Designing a minibinder against a YbjN domain-containing protein

This site on a YbjN domain-containing protein from the Terrabacteria group poses a problem of mixed chemistry. Its strands and loops place greasy side chains right beside acidic and basic ones, so a binder has to cover nonpolar surface while accommodating charges that give up water reluctantly.

Target sequence: MAAPTAISQDRIAATLKSMGVQYFREDSGEVRTAFPSLMVFFEVAEGGFKATARWLGIIEGDDIEALRLRCNEINRTMPLVRVHPVRREDDAVVLIDAPFFSNEGFTDEQVRAMLDYYFSAIHHVVNLLREALPDTSELLSTSGPKTFTTEANTEANAEANQED

Starting design, a helical minibinder of 83 residues: SKRRRNWRVFIRLAKYLAENLDEATALEILFALYDLAEEDPDEFVKIVEKFSGDEDPDDISDETLRKIVEALAEFIEEHREEQ

Backbone model:
Amino acid sequence: MAAPTAISQDRIAATLKSMGVQYFREDSGEVRTAFPSLMVFFEVAEGGFKATARWLGIIEGDDIEALRLRCNEINRTMPLVRVHPVRREDDAVVLIDAPFFSNEGFTDEQVRAMLDYYFSAIHHVVNLLREALPDTSELLSTSGPKTFTTEANTEANAEANQED
Amino acid sequence: SKRRRNWRVFIRLAKYLAENLDEATALEILFALYDLAEEDPDEFVKIVEKFSGDEDPDDISDETLRKIVEALAEFIEEHREEQ
Repeated sequence: MAAPTAISQDRIAATLKSMGVQYFREDSGEVRTAFPSLMVFFEVAEGGFKATARWLGIIEGDDIEALRLRCNEINRTMPLVRVHPVRREDDAVVLIDAPFFSNEGFTDEQVRAMLDYYFSAIHHVVNLLREALPDTSELLSTSGPKTFTTEANTEANAEANQED
Repeated sequence: SKRRRNWRVFIRLAKYLAENLDEATALEILFALYDLAEEDPDEFVKIVEKFSGDEDPDDISDETLRKIVEALAEFIEEHREEQ
């Protein structure tokens, strides 16, 4: 059984590869990925990492207050992830983040479990937001990059996701 | 609004990339376009409108989307050299 070790961008990338999730490395070394309507960023710091997803929904006008109210409701019920309505000049953007910290570091199995949970959680949040903001949700449910699909995750990593 | 229209075009560009390029290349270009849209939104808008005009984002042809991607990519390359 391998001991926990410090997280790094390289370990995040290796874990995504094992999950069949395509990723991109910035020149800085930061790992990024995307799903339909979601762009995901990873920040590594001492003791852990933070995953942040930006939902591509367009939130403006009266929808901004509806968004704030719904985010408060989601945050009261969701463990670990936080949904942030970030106000800008004429609109708002939605960030969904989760911190993962351990002084002892993480095993590869723990990194995979944290990413799997995080990806499931952000998709669930998007579904909740689409229900609350139907004009926005309808547009986003039919768009988004196909190349970042879970079908590769289901085909390539089906054996790896056997946790019985 | 004009911001809503341009983000709808971004979503169309993202779909175009996913359908027409391999996954790794599409992802790289997607994030480069996202960074430009956030860091220099006026230039993003100018390039988008140069090719699409006032056309409904849902009606923009793939040929127009290709031209927009190429123009945005060229702009990004010119400014990446300044760093």

All structures and outcomes here were computed by a prediction model, and real binding may differ. Each mutant carried one substitution in the binder and was compared with the current lead, initially the starting design.

1. Leu30Ile was predicted to be neutral. In the binder's second helix, Leu30 lay against the target's Met39 and Phe148, while isoleucine kept only Phe148. The position apparently tolerated a reshaped hydrophobic side chain, but with no gain, leucine stayed.

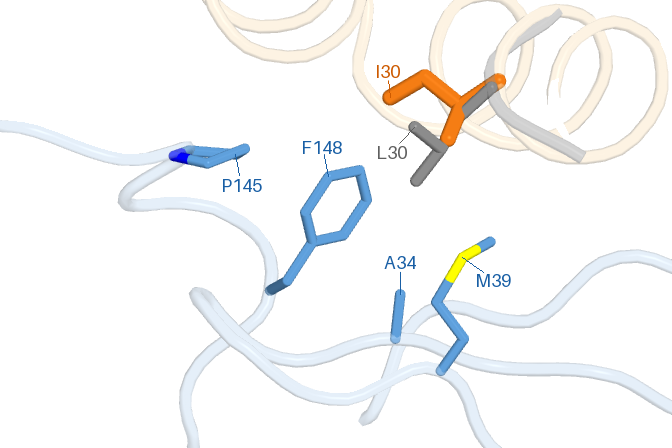
Leu30Ile near the target's Met39 and Phe148, with the old side chain in gray, the new one in orange and target residues in blue. Dashes in these pictures mark polar contacts in a single prediction; the description keeps to bonds found in a majority of the models.

2. Phe31Asp came out far behind in the prediction. Phe31, also in the second helix, rested on the target's Phe24, Arg32, Thr33, Met39 and Phe41. With aspartate, the model could not place the binder reliably. A small charged group was probably a poor replacement for a ring covering this largely nonpolar patch.

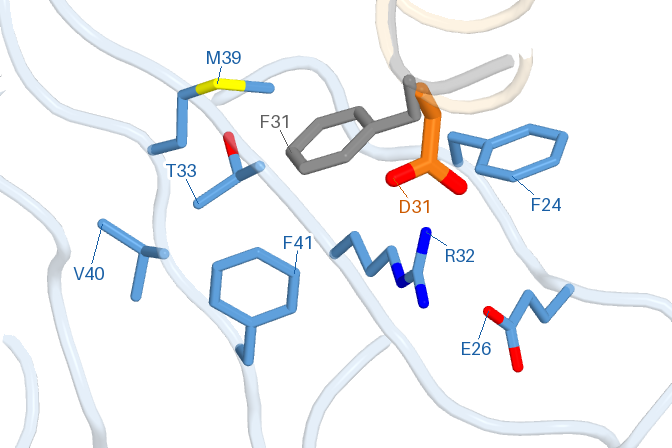
Phe31Asp overlaid on the earlier design's pose, with the target's Phe24, Arg32, Met39 and Phe41.

3. Arg4Thr was computed to be favorable and became the current lead. Near the start of the first helix, Arg4 had leaned against the target's Glu60, and threonine kept that contact while adding a hydrogen bond. Binder Ile11 also reached target Leu140, although contacts with target Thr147 and Phe148 thinned. A short hydroxyl-bearing side chain may have suited this acidic loop better than a long, flexible one.

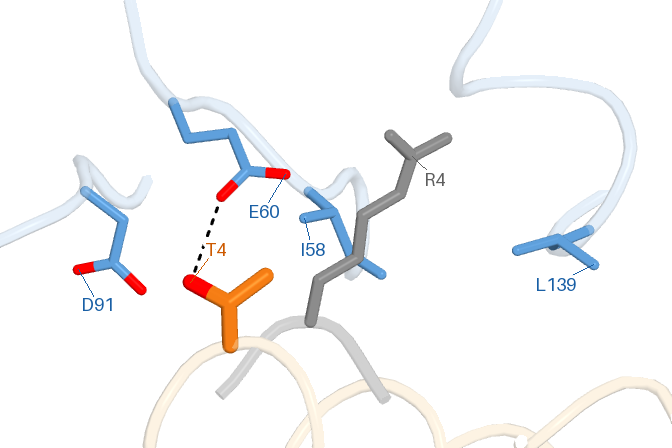
Arg4Thr with the target's Ile58, Glu60, Asp91 and Leu139.

4. Glu38Leu was predicted to be strongly deleterious. From the second helix, Glu38 formed salt bridges with the target's Arg54 and Arg88, and the mutant had no dependable binding arrangement. Leucine presumably crowded those arginines without offering a polar partner.

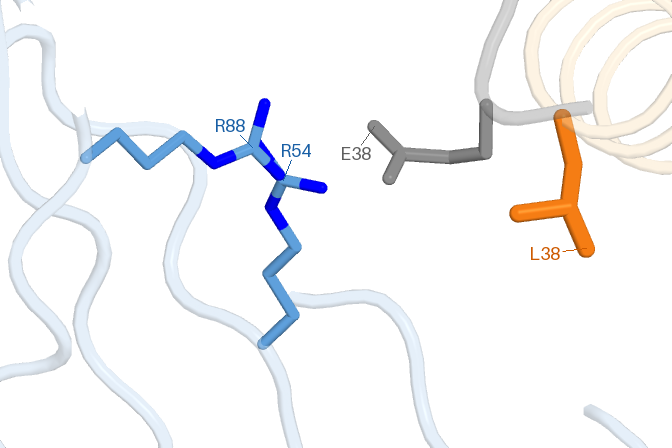
Glu38Leu overlaid on the earlier design's pose, beside the target's Arg54 and Arg88.

5. Asp59Glu made no real difference in the prediction and was not kept. Neither acid made lasting contact with the target from this binder loop. The touch between binder Ile11 and target Leu140 disappeared at no evident cost.

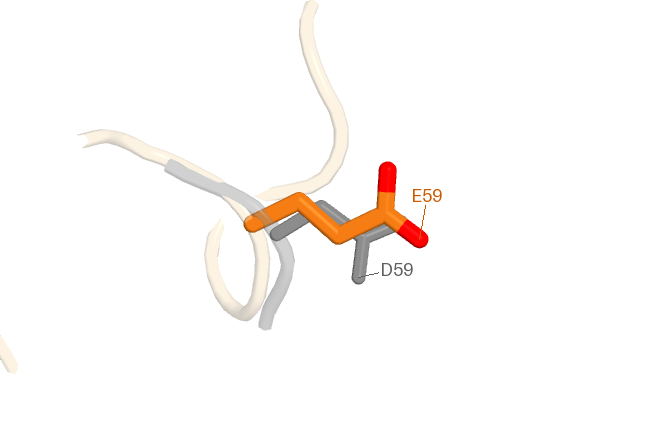
Asp59Glu, with no target residue close enough to be drawn.

6. Glu38Gln came out level with the current lead, which stayed in place. Glutamine gave up the salt bridges to the target's Arg54 and Arg88 and only grazed Arg54. Set beside the leucine result, this suggested that a polar side chain of glutamate's shape mattered more than the charge itself.

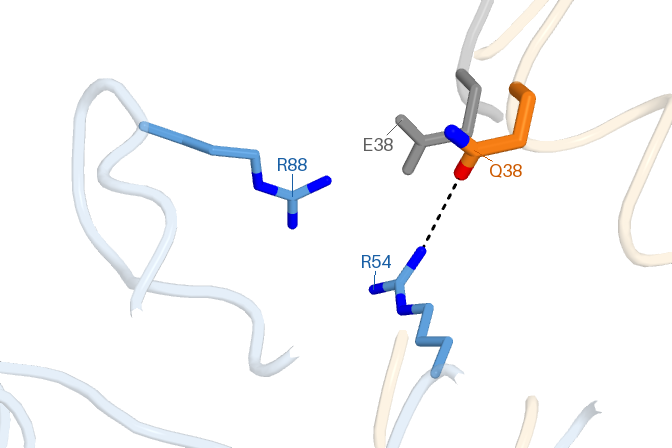
Glu38Gln beside the target's Arg54 and Arg88.

7. Arg8Phe was computed to be highly unfavorable. Arg8, in the first helix, lay along the target's Ile58, and phenylalanine left the binder's placement uncertain. Arginine can rest its carbon chain on a hydrophobic residue while keeping its tip in water, which a rigid ring may have been unable to imitate.

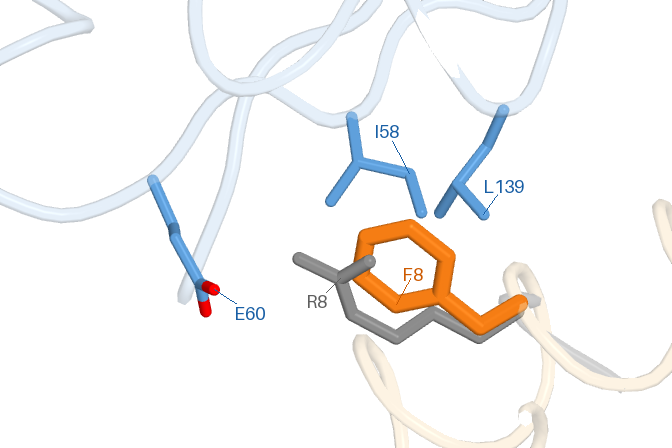
Arg8Phe overlaid on the earlier design's pose, with the target's Ile58, Glu60 and Leu139.

8. Leu27Ala fell behind in the prediction. Leu27, in the second helix, spanned the target's Gln22, Tyr23, Phe24, Thr33 and Ala34, whereas alanine reached only Phe24. Binder Ser1 and Thr4 gained hydrogen bonds to target Asp90 and Asp91, but the Thr4 bond to target Glu60 and the Glu38 bridge to target Arg88 were lost. The new bonds apparently could not make up for these losses and the missing hydrophobic bulk.

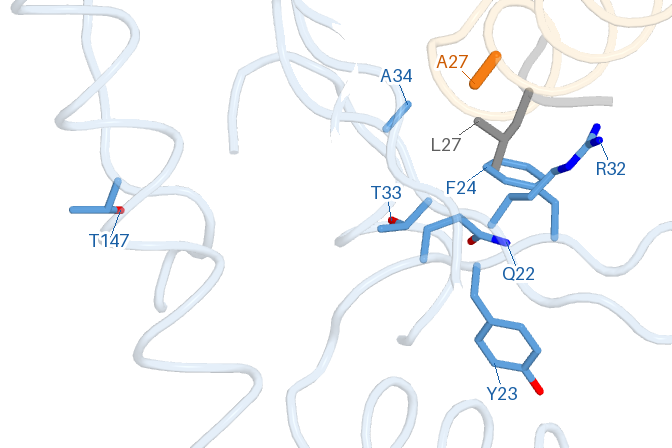
Leu27Ala with the target's Gln22, Tyr23, Phe24, Thr33 and Ala34.

9. Glu38Tyr was predicted to be deleterious by a wide margin. The salt bridges to the target's Arg54 and Arg88 gave way to an unresolved interface. Since glutamine had been tolerated, the likelier problem was tyrosine's bulky, mostly nonpolar ring rather than its lack of charge.

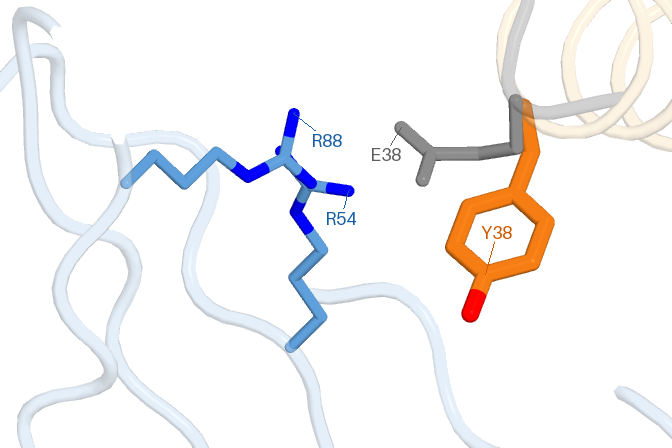
Glu38Tyr overlaid on the earlier design's pose, beside the target's Arg54 and Arg88.

10. Phe31Val was computed to be very unfavorable, and no trustworthy complex emerged. Valine was hydrophobic but probably too short to bridge the target's Phe24, Met39 and Phe41 as the ring had.

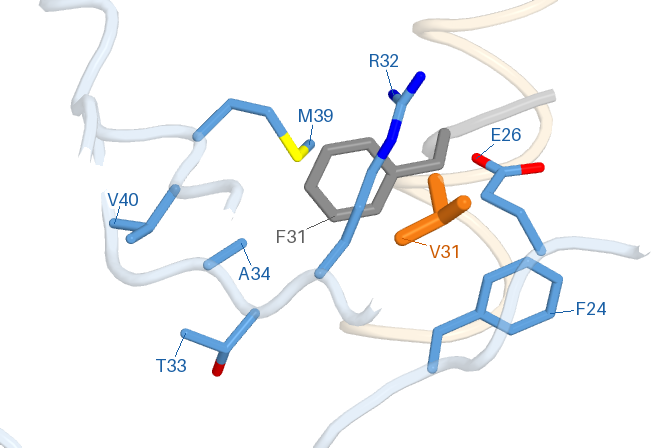
Phe31Val with the target's Phe24, Arg32, Thr33 and Met39.

11. Ala14Met came out far behind the current lead in the prediction. Ala14, in the first helix, only brushed the target's Gly144. Methionine reached target Leu56 and Phe148, and binder Phe10 also met Leu56. These added contacts did not explain the result, though the larger side chain may have strained a tight fit.

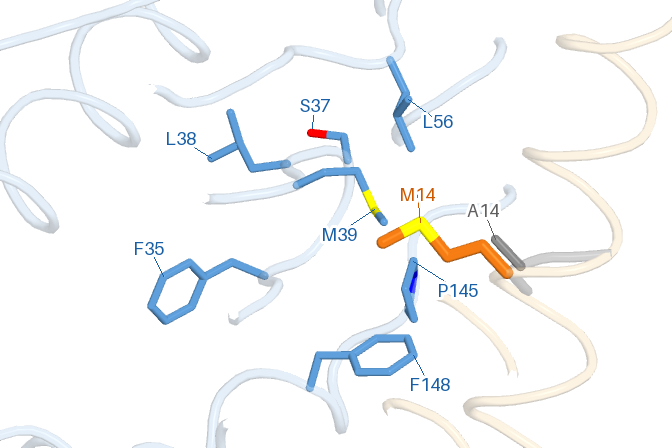
Ala14Met with the target's Met39, Leu56, Pro145 and Phe148.

12. Phe31Met was predicted to be severely deleterious. Methionine came closer to phenylalanine in size, yet the model found no convincing fit to the target. The patch around the target's Phe24 and Phe41 seemed to need a flat, rigid ring as well as hydrophobic volume.

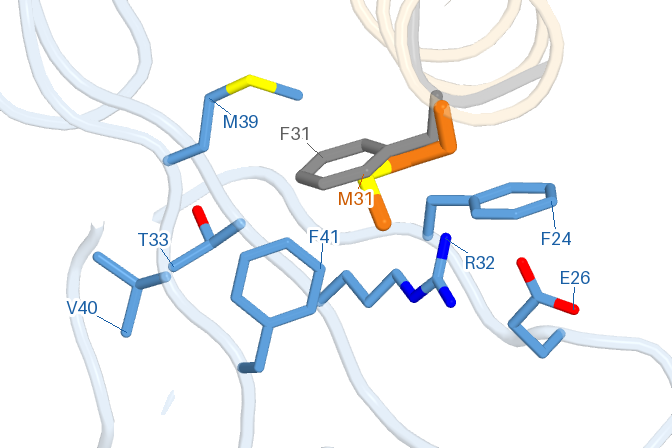
Phe31Met overlaid on the earlier design's pose, with the target's Phe24, Met39 and Phe41.

13. Phe31Ala trailed far behind in the prediction, with the binder's position left in doubt. A methyl group would have left the surface between the target's Phe24 and Phe41 mostly uncovered. Like aspartate, valine and methionine, it pointed to the ring as an anchor.

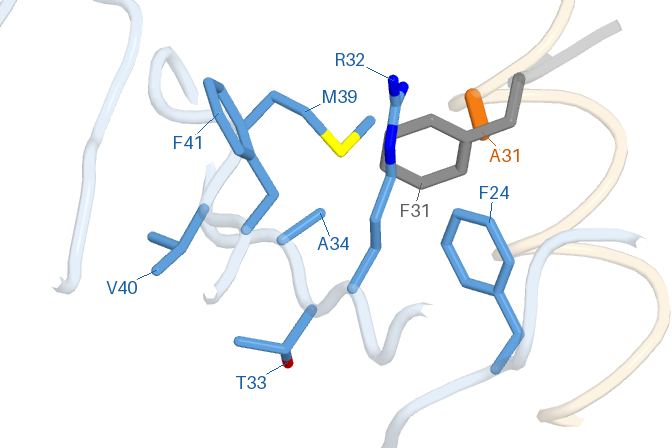
Phe31Ala with the target's Phe24, Thr33, Met39 and Phe41.

14. Tyr34Arg was computed to be strongly unfavorable. One helical turn from Phe31, Tyr34 covered the target's Met39 and Phe41 and both touched and hydrogen-bonded to its Arg54. Arginine yielded no reliable model of the complex, plausibly because it removed the ring and brought a positive charge toward Arg54.

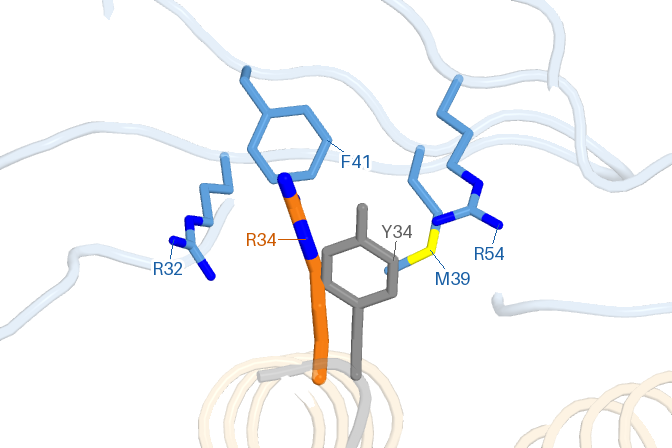
Tyr34Arg overlaid on the earlier design's pose, with the target's Arg32, Met39, Phe41 and Arg54.

15. Trp7Asp was predicted to be beneficial and joined Arg4Thr in the current lead. Trp7, in the first helix, had rested against the target's Arg54 and Leu56. Aspartate instead formed salt bridges with target Arg54 and Arg88, and binder Glu38 lost its own bridge to Arg88. Binder Phe10 picked up Leu56, and Thr4 hydrogen-bonded to target Asp91. Pairing with the arginines probably outweighed both the lost ring and the nearby negative charge of Asp91.

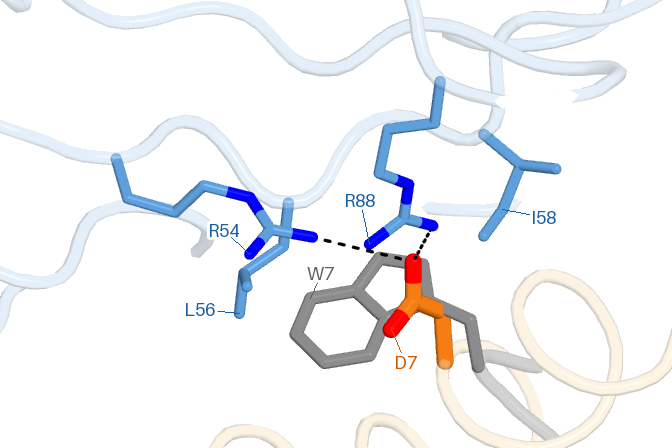
Trp7Asp with the target's Arg54, Leu56, Ile58 and Arg88.

16. Glu23Leu came out far behind in the prediction. Glu23, in the second helix, sat against the target's Gln22 and Thr147, and with leucine the model had little confidence in any placement. These polar neighbors may have preferred a polar partner, though the contacts alone did not account for so large a loss.

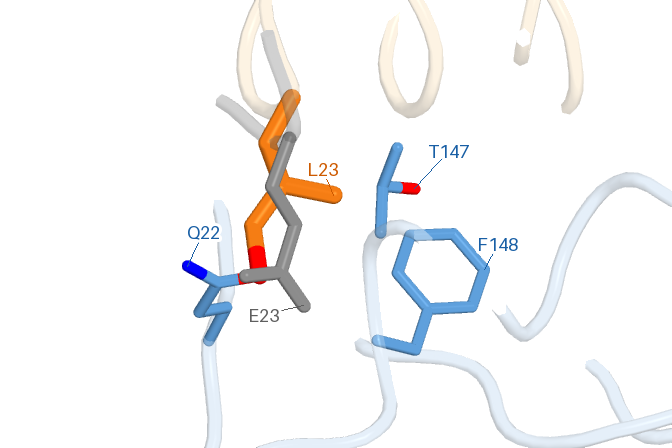
Glu23Leu overlaid on the earlier design's pose, with the target's Gln22, Thr147 and Phe148.

The best design overall was Arg4Thr + Trp7Asp, which came out far ahead of the start and had a confidently predicted interface.

Final sequence: SKRTRNDRVFIRLAKYLAENLDEATALEILFALYDLAEEDPDEFVKIVEKFSGDEDPDDISDETLRKIVEALAEFIEEHREEQ

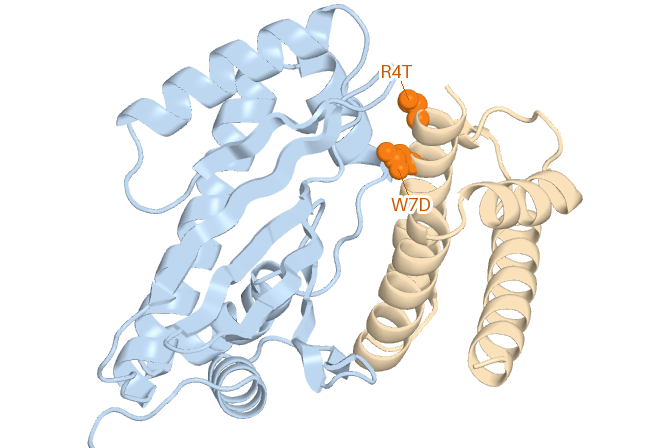
The whole final complex, with the target in pale blue, the binder in pale orange and the substituted side chains as orange spheres.

Against this target, the predictions favored a hydrophobic center supplied by the binder's second helix. Phe31 covered the target's Phe24, Met39 and Phe41, Tyr34 combined a ring with a hydrogen bond to target Arg54, and Leu27 provided bulk beside target Tyr23 and Phe24. Binder position 30 accepted either leucine or isoleucine.

Around that center, the predictions favored polar side chains matched to the target's charges. These were aspartate at binder position 7 for target Arg54 and Arg88, glutamate or glutamine at 38, and threonine at 4, whose hydrogen bond had moved from target Glu60 to Asp91 in the final model. They also favored keeping the binder's Arg8, Ala14 and Glu23. The changes to avoid, by the same predictions, were removing the ring at binder position 31 or 34, shrinking Leu27, enlarging Ala14 to methionine, and putting greasy or aromatic side chains like those tried at 8, 23 and 38.